# Reading a nanobody interface on an Rv3235 family protein

The starting design was a nanobody modelled against a strand surface of an Rv3235 family protein from Nocardiaceae, possibly a single domain of it. All structures and binding outcomes here were computed, not measured.

Target: MTPGERQASDDAQRGAEHALRLILEVLDRRRATARLGGLFTPTVVESLKTLVNSQPPGQSLGTASLRRVHVSRCAKNSAEVFGTYARGPRIFAVAARLEYRKTARHSGWTVTSVRIR

Starting nanobody: QVQLQESGGGLVQPGGSLRLSCAASGSISSEALLGWYRQPPGKQREWVATIIESDFPFYADSVKGRFAISRDNAKNTVYLQMNDLKPEDTAVYYCNAYQNGKSSWGQGTQVTVSS

Backbone model:
């Protein structure tokens, strides 16, 4: 792995961890969706609101604690991100899609999909 | 070091089914990500399905409800059951294993869905 590839991999890993942590904070009602900024598409923000209102599995077991985060990049401008988290004694999973977007107002990685298990 | 070998591809009519297999040589952690990706003709490789820790399958929207990923730890193999196949599912399908920050890829198996 070249130094440039290692730097890009490390940056993607940190960005993915940040994105997943924000998602879990929202699901635990420790962060309002209004405080997500431009890191999430409006579609994902609405999906998160729905998930919060519908009580994702294991919510009653306690606060989510992020365990492992994996980033799989199969294209230049997109990544699939997968993580596991614990609530008490149980393990759950989350997946997200990140896309690199360049708009007049913003450029960077944006979460375009979230799935909870 | 893990090596992956796909099998089960072929030519099938729309609406048909295929089951892809990916056998691994070497050890795969129970916490590894095992997944399937595909590269349609003239397009970039795209994610299809991933299973985390044998318990948590995730699917791309384009295949949800039609494809099923599973893992047999005793055989060190991951499967992709593909039902209700459509011409747009035509691609080379690649198996991927991700563990400890490292990806391993198979050589690919061709799936062609032709009316």
């Amino acid at each position: 792995m070249t130094p440039g590839e290692r730097q890009a991999s490390d940056d993607a890993q940190r960005g993915a961890e940040h994105a997943l942590r924000l998602i879990l904070e929202v699901l635990d009602r420790r962060r309002a969706t209004a405080r997500l900024g431009g890191l999430f598409t409006p579609t994902v923000v609405e999906s998160l609101k729905t998930l919060v209102n519908s009580q994702p599995p294991g919510q009653s077991l306690g606060t989510a604690s992020l365990r492992r985060v994996h980033v799989s990049r199969c294209a230049k401008n997109s990544a699939e991100v997968f993580g596991t988290y614990a609530r008490g004694p149980r393990i759950f999973a989350v997946a997200a899609r990140l896309e690199y977007r360049k708009t007049a107002r913003h450029s960077g990685w944006t979460v375009t999909s979230v799935r909870i298990r | 070091q893990v090596q992956l070998q796909e099998s089960g591809g072929g030519l099938v009519q729309p609406g048909g089914s295929l089951r892809l297999s990916c056998a691994a040589s070497g050890s795969i952690s129970s916490e590894a990500l095992l997944g399937w990706y595909r590269q349609p003709p003239g397009k970039q490789r795209e994610w299809v399905a991933t299973i985390i820790e044998s318990d948590f399958p995730f699917y791309a929207d384009s295949v949800k409800g039609r494809f099923a990923i599973s893992r047999d730890n005793a055989k060190n193999t991951v499967y992709l059951q593909m039902n209700d196949l459509k011409p747009e599912d035509t691609a080379v399908y690649y198996c991927n294993a991700y563990q400890n920050g490292k990806s391993s890829w198979g050589q690919g198996t061709q799936v062609t869905v032709s009316s």

Numbering is sequential along each chain, not by an antibody scheme. Binder residues Leu33 (CDR1), Trp47 (framework), and Thr50, Ile52 and Phe58 (CDR2) gathered around target Phe82. Binder Glu31 formed salt bridges with target Arg67 and Arg68, while binder Tyr98 (CDR3) rested against target His70.

Each variant changed the incumbent, the best binder so far, and was compared with it.

## Variant 1

When Leu33→Asn/Phe58→Trp/Tyr59→Gln was introduced, predicted binding was greatly weakened. Leu33 had contacted target His70 and Phe82, Phe58 had filled a patch including target Phe82 and Ala93 to Ala95, and Tyr59 had made a backbone hydrogen bond to target Arg115. No reliable pose emerged, and no single change could be blamed.

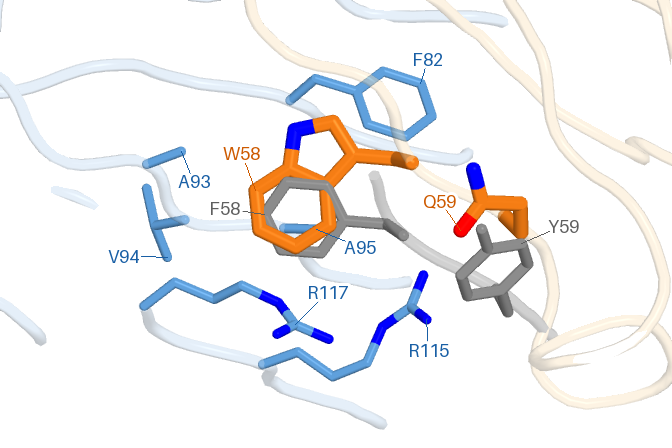
Phe58→Trp/Tyr59→Gln near target Phe82 and Arg115, with old side chains gray, new ones orange and target residues blue. In every panel, a dashed line is a polar contact in that particular model; some don't hold up in repeat predictions, and the text doesn't count them.

## Variant 2

For Leu33→Asn/Ile52→Leu/Phe56→Tyr, expected binding was far weaker than the incumbent's. Ile52 had touched target Phe82, and Phe56 had covered target Ile91 to Ala93. The placement became uncertain, perhaps because added polarity or altered branching disturbed this hydrophobic cluster.

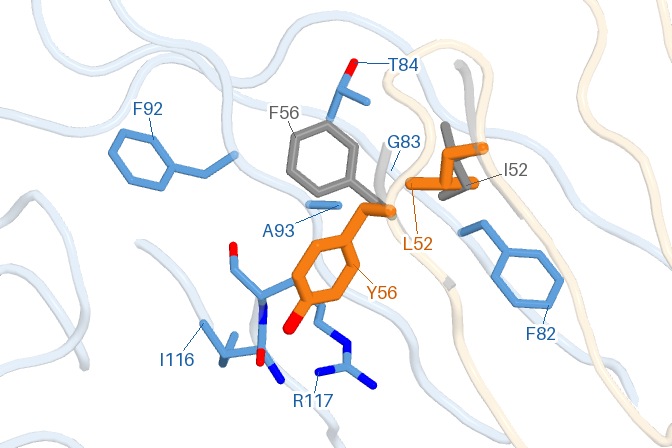
Ile52→Leu/Phe56→Tyr laid onto the earlier pose, near target Phe82, Phe92 and Ala93.

## Variant 3

Introduced into CDR3, Tyr98→His/Lys102→Arg improved the predicted affinity. Where Tyr98 had leaned on target His70, the smaller histidine hydrogen-bonded to the backbone of target Val71. Neither lysine nor arginine at 102 held a steady contact, which suggested, without proving, that His98 mattered more. Both changes entered the incumbent.

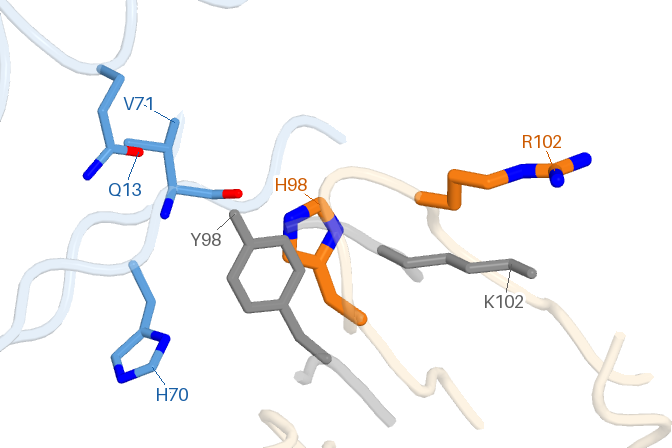
Tyr98→His/Lys102→Arg with target Gln13, His70 and Val71.

## Variant 4

Leu33→Gln/Gly101→Ile made the modelled nanobody bind much worse. It adopted a different pose, with Gln33 against target Phe82 and Thr84 instead of His70 and Phe82. In CDR3, Gly101 had grazed target Met1, whereas Ile101 brushed target Arg67, Ile91 and nearby residues. Either change could have displaced the binder.

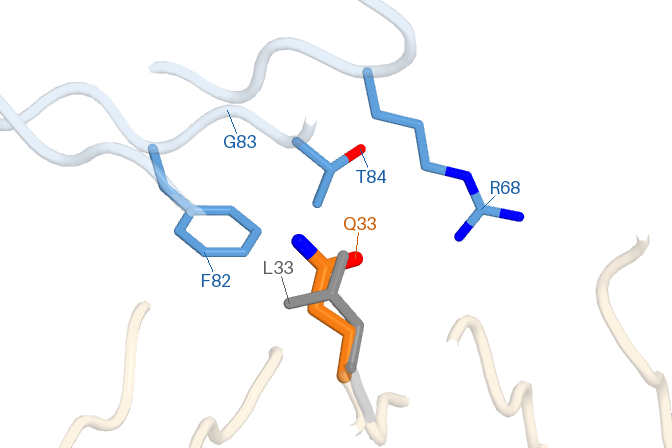
Leu33→Gln near target Phe82 and Thr84, with the old binder laid onto the new pose.

## Variant 5

The predicted outcome for Phe58→Val was a loss. Valine still reached target Phe82 and Ala95, but not Ala93, Val94, Arg115 or Arg117. Binder Phe56 also left target Phe92 and Ala93, and binder Pro57 lost its backbone hydrogen bond to target Arg117. A new hydrogen bond from binder Glu53 to target His70 did not compensate. The broad ring apparently seated this whole stretch of CDR2.

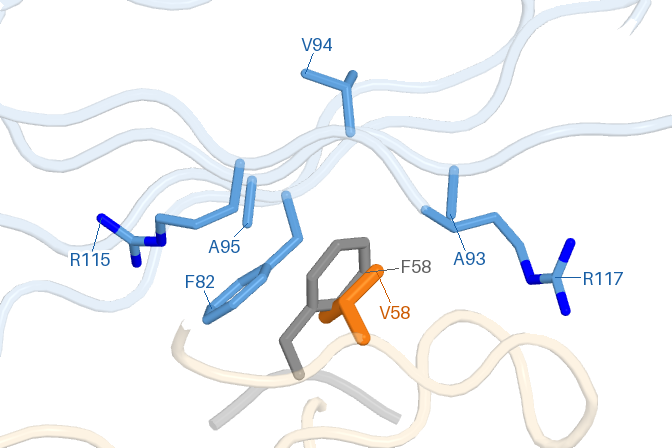
Phe58→Val beside target Phe82, Ala93, Val94 and Ala95.

## Variant 6

With Glu31→Met/Thr50→Phe, computed binding weakened sharply, and the binder could not be placed with confidence. Methionine could not keep Glu31's salt bridge to target Arg68, and a ring replacing the small Thr50 may have crowded target Phe82.

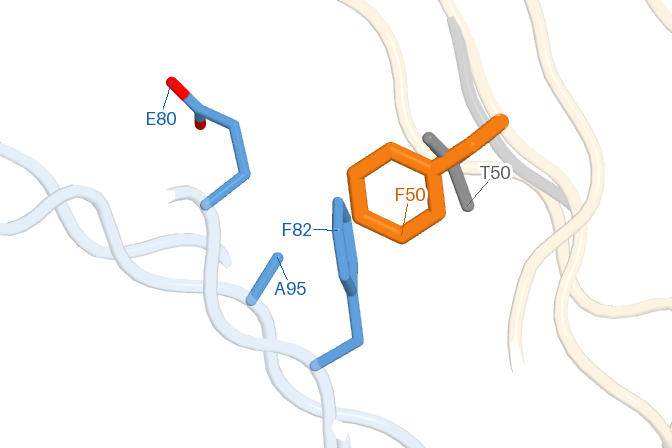
Thr50→Phe laid onto the earlier pose, near target Glu80, Phe82 and Ala95.

## Variant 7

For Thr50→Arg/Glu53→Gln/His98→Leu, we would have expected weaker binding. Arg50 kept contact with target Phe82 and hydrogen-bonded to target Ser72, but binder Phe58 lost Phe82. Glu53 had touched target Thr84, while Gln53 only skimmed target Ile91. Leu98 lay along target His70 to Ser72 without histidine's hydrogen bond. The new contacts seemingly did not repay those lost.

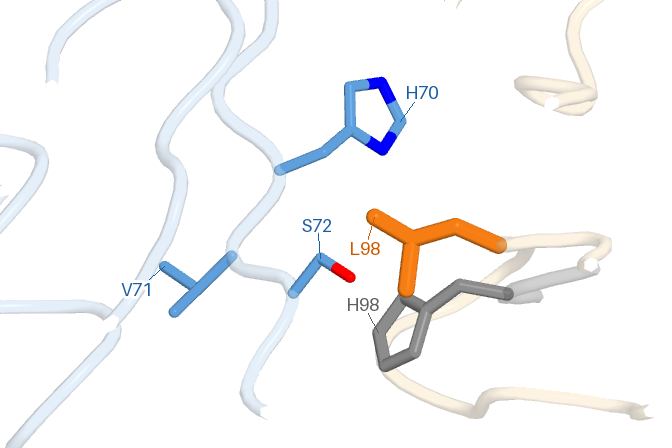
His98→Leu alongside target His70, Val71 and Ser72.

## Variant 8

Glu31→Met/Phe58→Trp severely compromised the predicted affinity, leaving no dependable pose. The pair removed the salt bridge to target Arg68 and enlarged the ring beside target Phe82. Both changes had appeared in earlier losses, but neither alone.

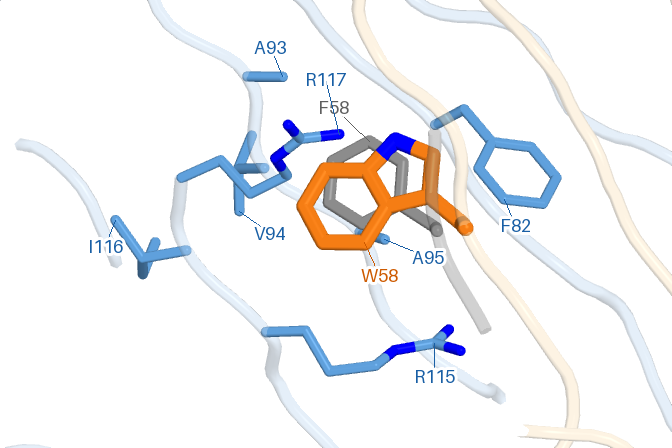
Phe58→Trp near target Phe82, Ala95, Arg115 and Arg117.

## Variant 9

Leu33→Gln/Phe56→Tyr/Phe58→Leu made the binder far worse in the prediction, and its position was unresolved. The changes added polar groups where Leu33 had met target Phe82 and Phe56 had met target Ile91 to Ala93. Leucine at 58, like valine, may also have covered too little surface.

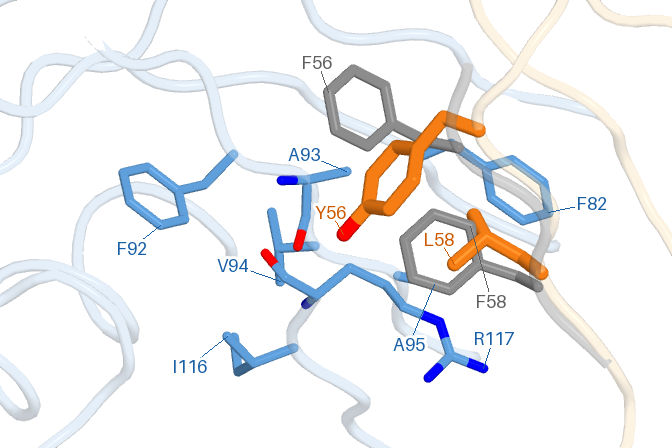
Phe56→Tyr/Phe58→Leu laid onto the earlier pose, near target Phe82, Phe92 and Ala93.

## Variant 10

The computed outcome for Pro57→Arg was a wash. Proline's backbone hydrogen bond to target Arg117 gave way to a glancing contact. Meanwhile, binder Gln44 reached target Ala75 and binder His98 hydrogen-bonded to target His70, possibly offsetting the loss. The incumbent stayed.

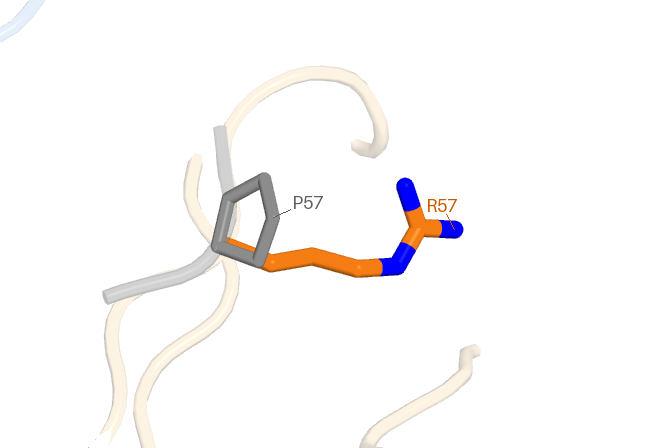
Pro57→Arg, with no target residue close enough to be drawn.

## Variant 11

When Pro57→Thr/Phe58→Gln was introduced, predicted binding fell steeply and no trustworthy pose remained. Position 57 had engaged target Arg117 through its backbone and had tolerated arginine. The likelier cause was therefore polar glutamine replacing the ring over target Phe82 and Ala93 to Ala95.

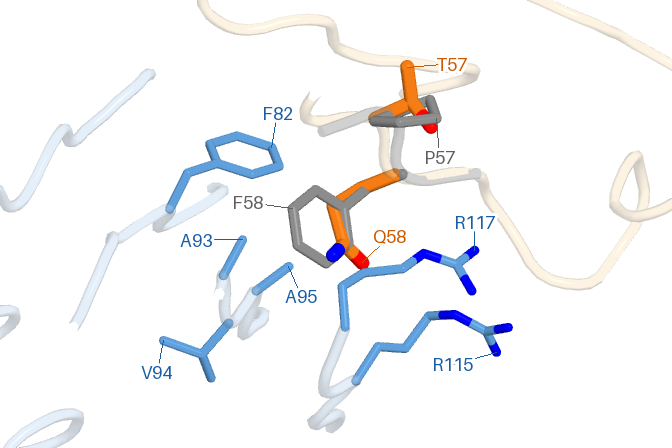
Pro57→Thr/Phe58→Gln laid onto the earlier pose, near target Phe82, Ala95 and Arg117.

## Variant 12

For Ile52→Gly, expected binding was far weaker. Removing the side chain that touched target Phe82 was enough to leave the docking uncertain. Glycine probably both opened a cavity and loosened CDR2.

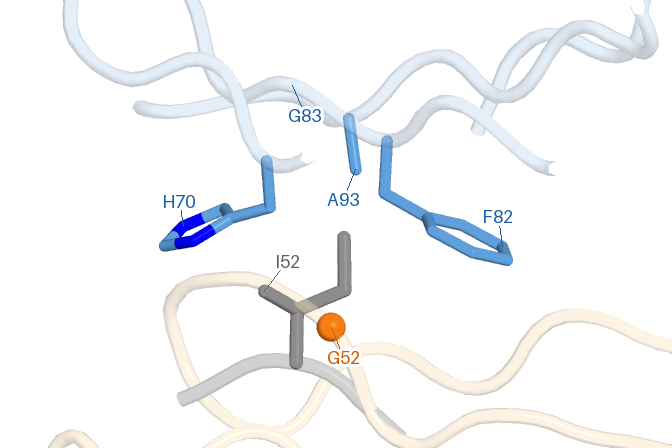
Ile52→Gly laid onto the earlier pose, near target His70, Phe82 and Ala93.

## Variant 13

His98→Ile badly compromised the modelled affinity, and no convincing pose was found. Isoleucine's side chain could not reproduce the hydrogen bond to the backbone of target Val71. Leucine had retained a pose without that bond, so branching close to the main chain may have added a steric cost.

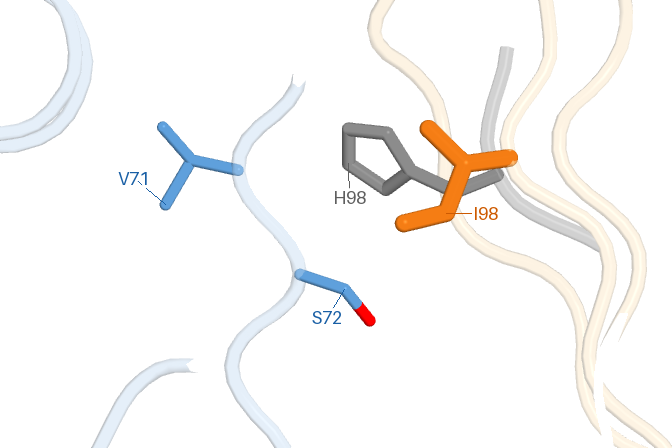
His98→Ile laid onto the earlier pose, beside target Val71 and Ser72.

## Variant 14

Thr50→Trp was predicted to make the nanobody bind much worse, with no settled placement. Threonine had fitted against target Phe82. Flexible arginine had found room here in variant 7, but a rigid aromatic ring apparently could not.

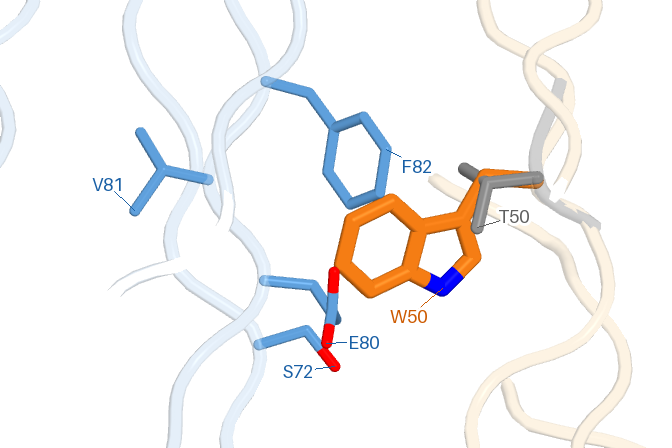
Thr50→Trp laid onto the earlier pose, near target Ser72, Glu80 and Phe82.

## Variant 15

The predicted outcome for Glu31→Leu/His98→Asp was a large loss. The pose changed, Leu31 made no steady contact, and Asp98 took over Glu31's salt bridge to target Arg68 instead of bonding to target Val71. Relocating the negative charge may have drawn the binder out of register.

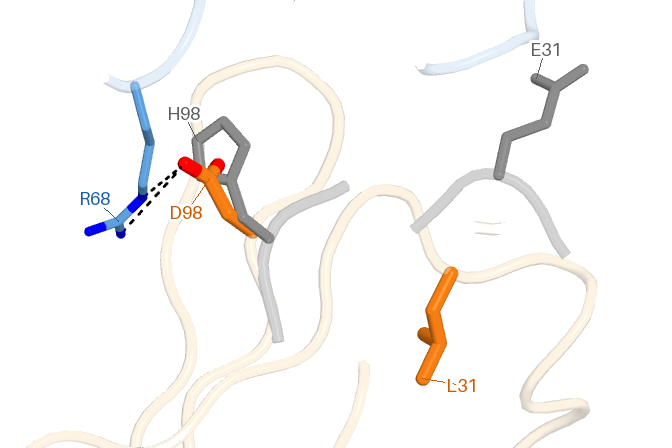
Glu31→Leu/His98→Asp with target Arg68, the old binder laid onto the new pose.

## Variant 16

With Ile52→Thr, computed binding was greatly weakened and the pose was left in doubt. Threonine kept isoleucine's branching but was shorter and polar, suggesting that target Phe82 needed a fuller hydrophobic partner here.

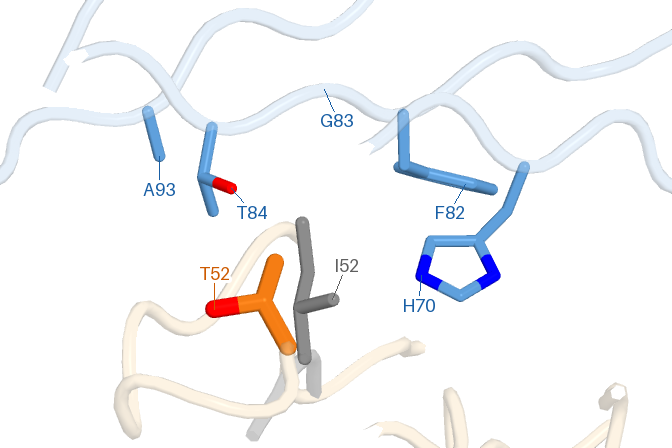
Ile52→Thr near target His70, Phe82 and Thr84.

## Variant 17

For Leu33→Ala, expected binding was far stronger than the incumbent's. Alanine gave up target Phe82 but kept His70. Binder Glu31 gained a salt bridge to target Arg67 and a backbone hydrogen bond to His70, and binder Tyr37 settled against target Ser72. The small side chain probably let CDR1 sit closer, which asparagine and glutamine may not have allowed. This became the incumbent.

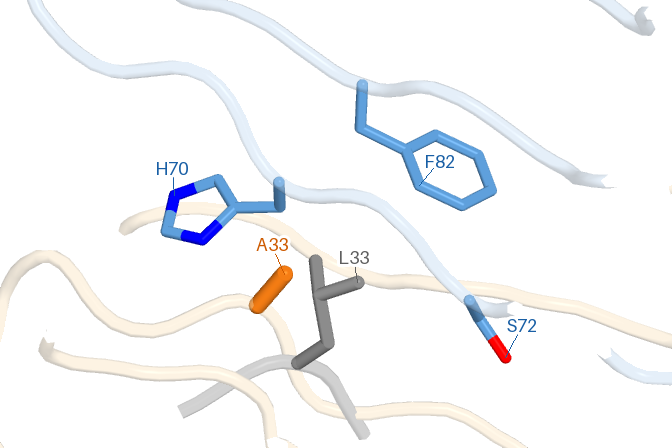
Leu33→Ala near target His70, Ser72 and Phe82.

## Variant 18

Glu31→Phe/Pro57→Thr/Ser103→Asn improved the predicted affinity. Phe31 surrendered the salt bridges to target Arg67 and Arg68, but still lay against Arg68 and kept the backbone bond to target His70. Thr57 turned a faint contact with target Arg117 into a backbone hydrogen bond. In CDR3, Asn103 hydrogen-bonded to target Ser72 and the Val71 backbone, residues that serine had only brushed.

Elsewhere, binder Glu53 gained a salt bridge to target Arg68, binder Phe56 reached target Arg117, and binder Asn96 hydrogen-bonded to target Ser72. Binder Tyr37 lost Ser72, and binder His98 lost a backbone bond to target His70. All three changes were kept, with their individual contributions unknown.

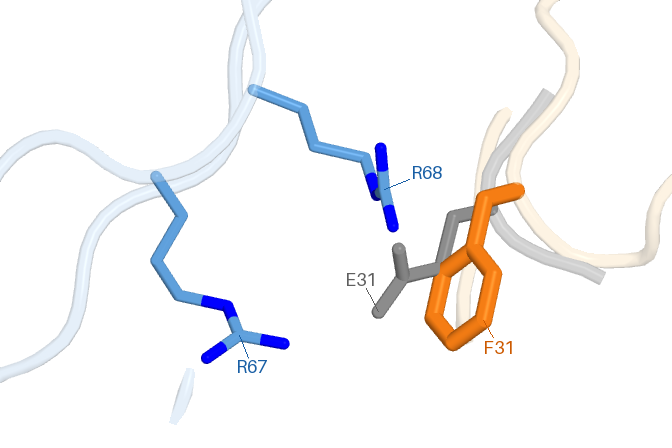
Glu31→Phe beside target Arg67 and Arg68.

## The final design

The best design overall carried Glu31→Phe/Leu33→Ala/Pro57→Thr/Tyr98→His/Lys102→Arg/Ser103→Asn. It had a confidently modelled interface and was predicted to bind far better than the start.

Final nanobody: QVQLQESGGGLVQPGGSLRLSCAASGSISSFAALGWYRQPPGKQREWVATIIESDFTFYADSVKGRFAISRDNAKNTVYLQMNDLKPEDTAVYYCNAHQNGRNSWGQGTQVTVSS

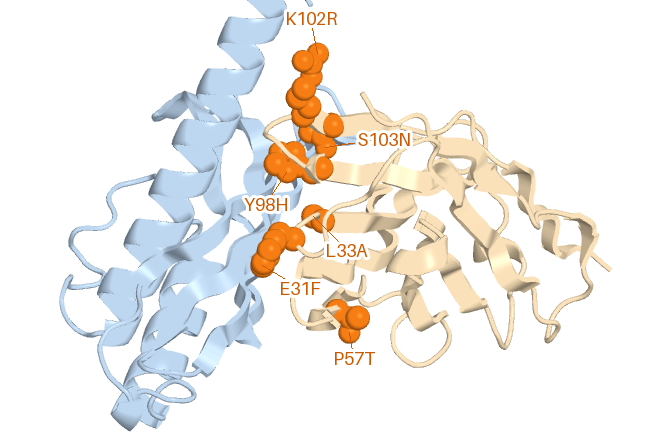
The final complex, with the target pale blue, the binder pale orange and side chains differing from the start as orange spheres.

## What this target wants

The predictions favored a closely fitted, mostly hydrophobic cluster around target Phe82: binder Trp47, a small Thr50, Ile52 and the broad ring of Phe58, with Phe56 covering target Ile91 to Ala93. They disfavored aromatic bulk at 50 and shrinking 52 or 58. At binder position 33, small alanine gave the clearest predicted gain.

Along target His70 to Ser72, they favored neutral hydrogen-bonding side chains, namely binder Asn96, His98 and Asn103. Every variant with an aliphatic or acidic residue at 98 fared worse.

Binder Glu53 paired with target Arg67 and Arg68, and binder Asp61 with target Arg115. An acid at binder position 31 was dispensable in the final combination, where phenylalanine lay against Arg68, although variants with methionine or leucine there had lost. Binder position 57, which bonded through its backbone, appeared comparatively permissive.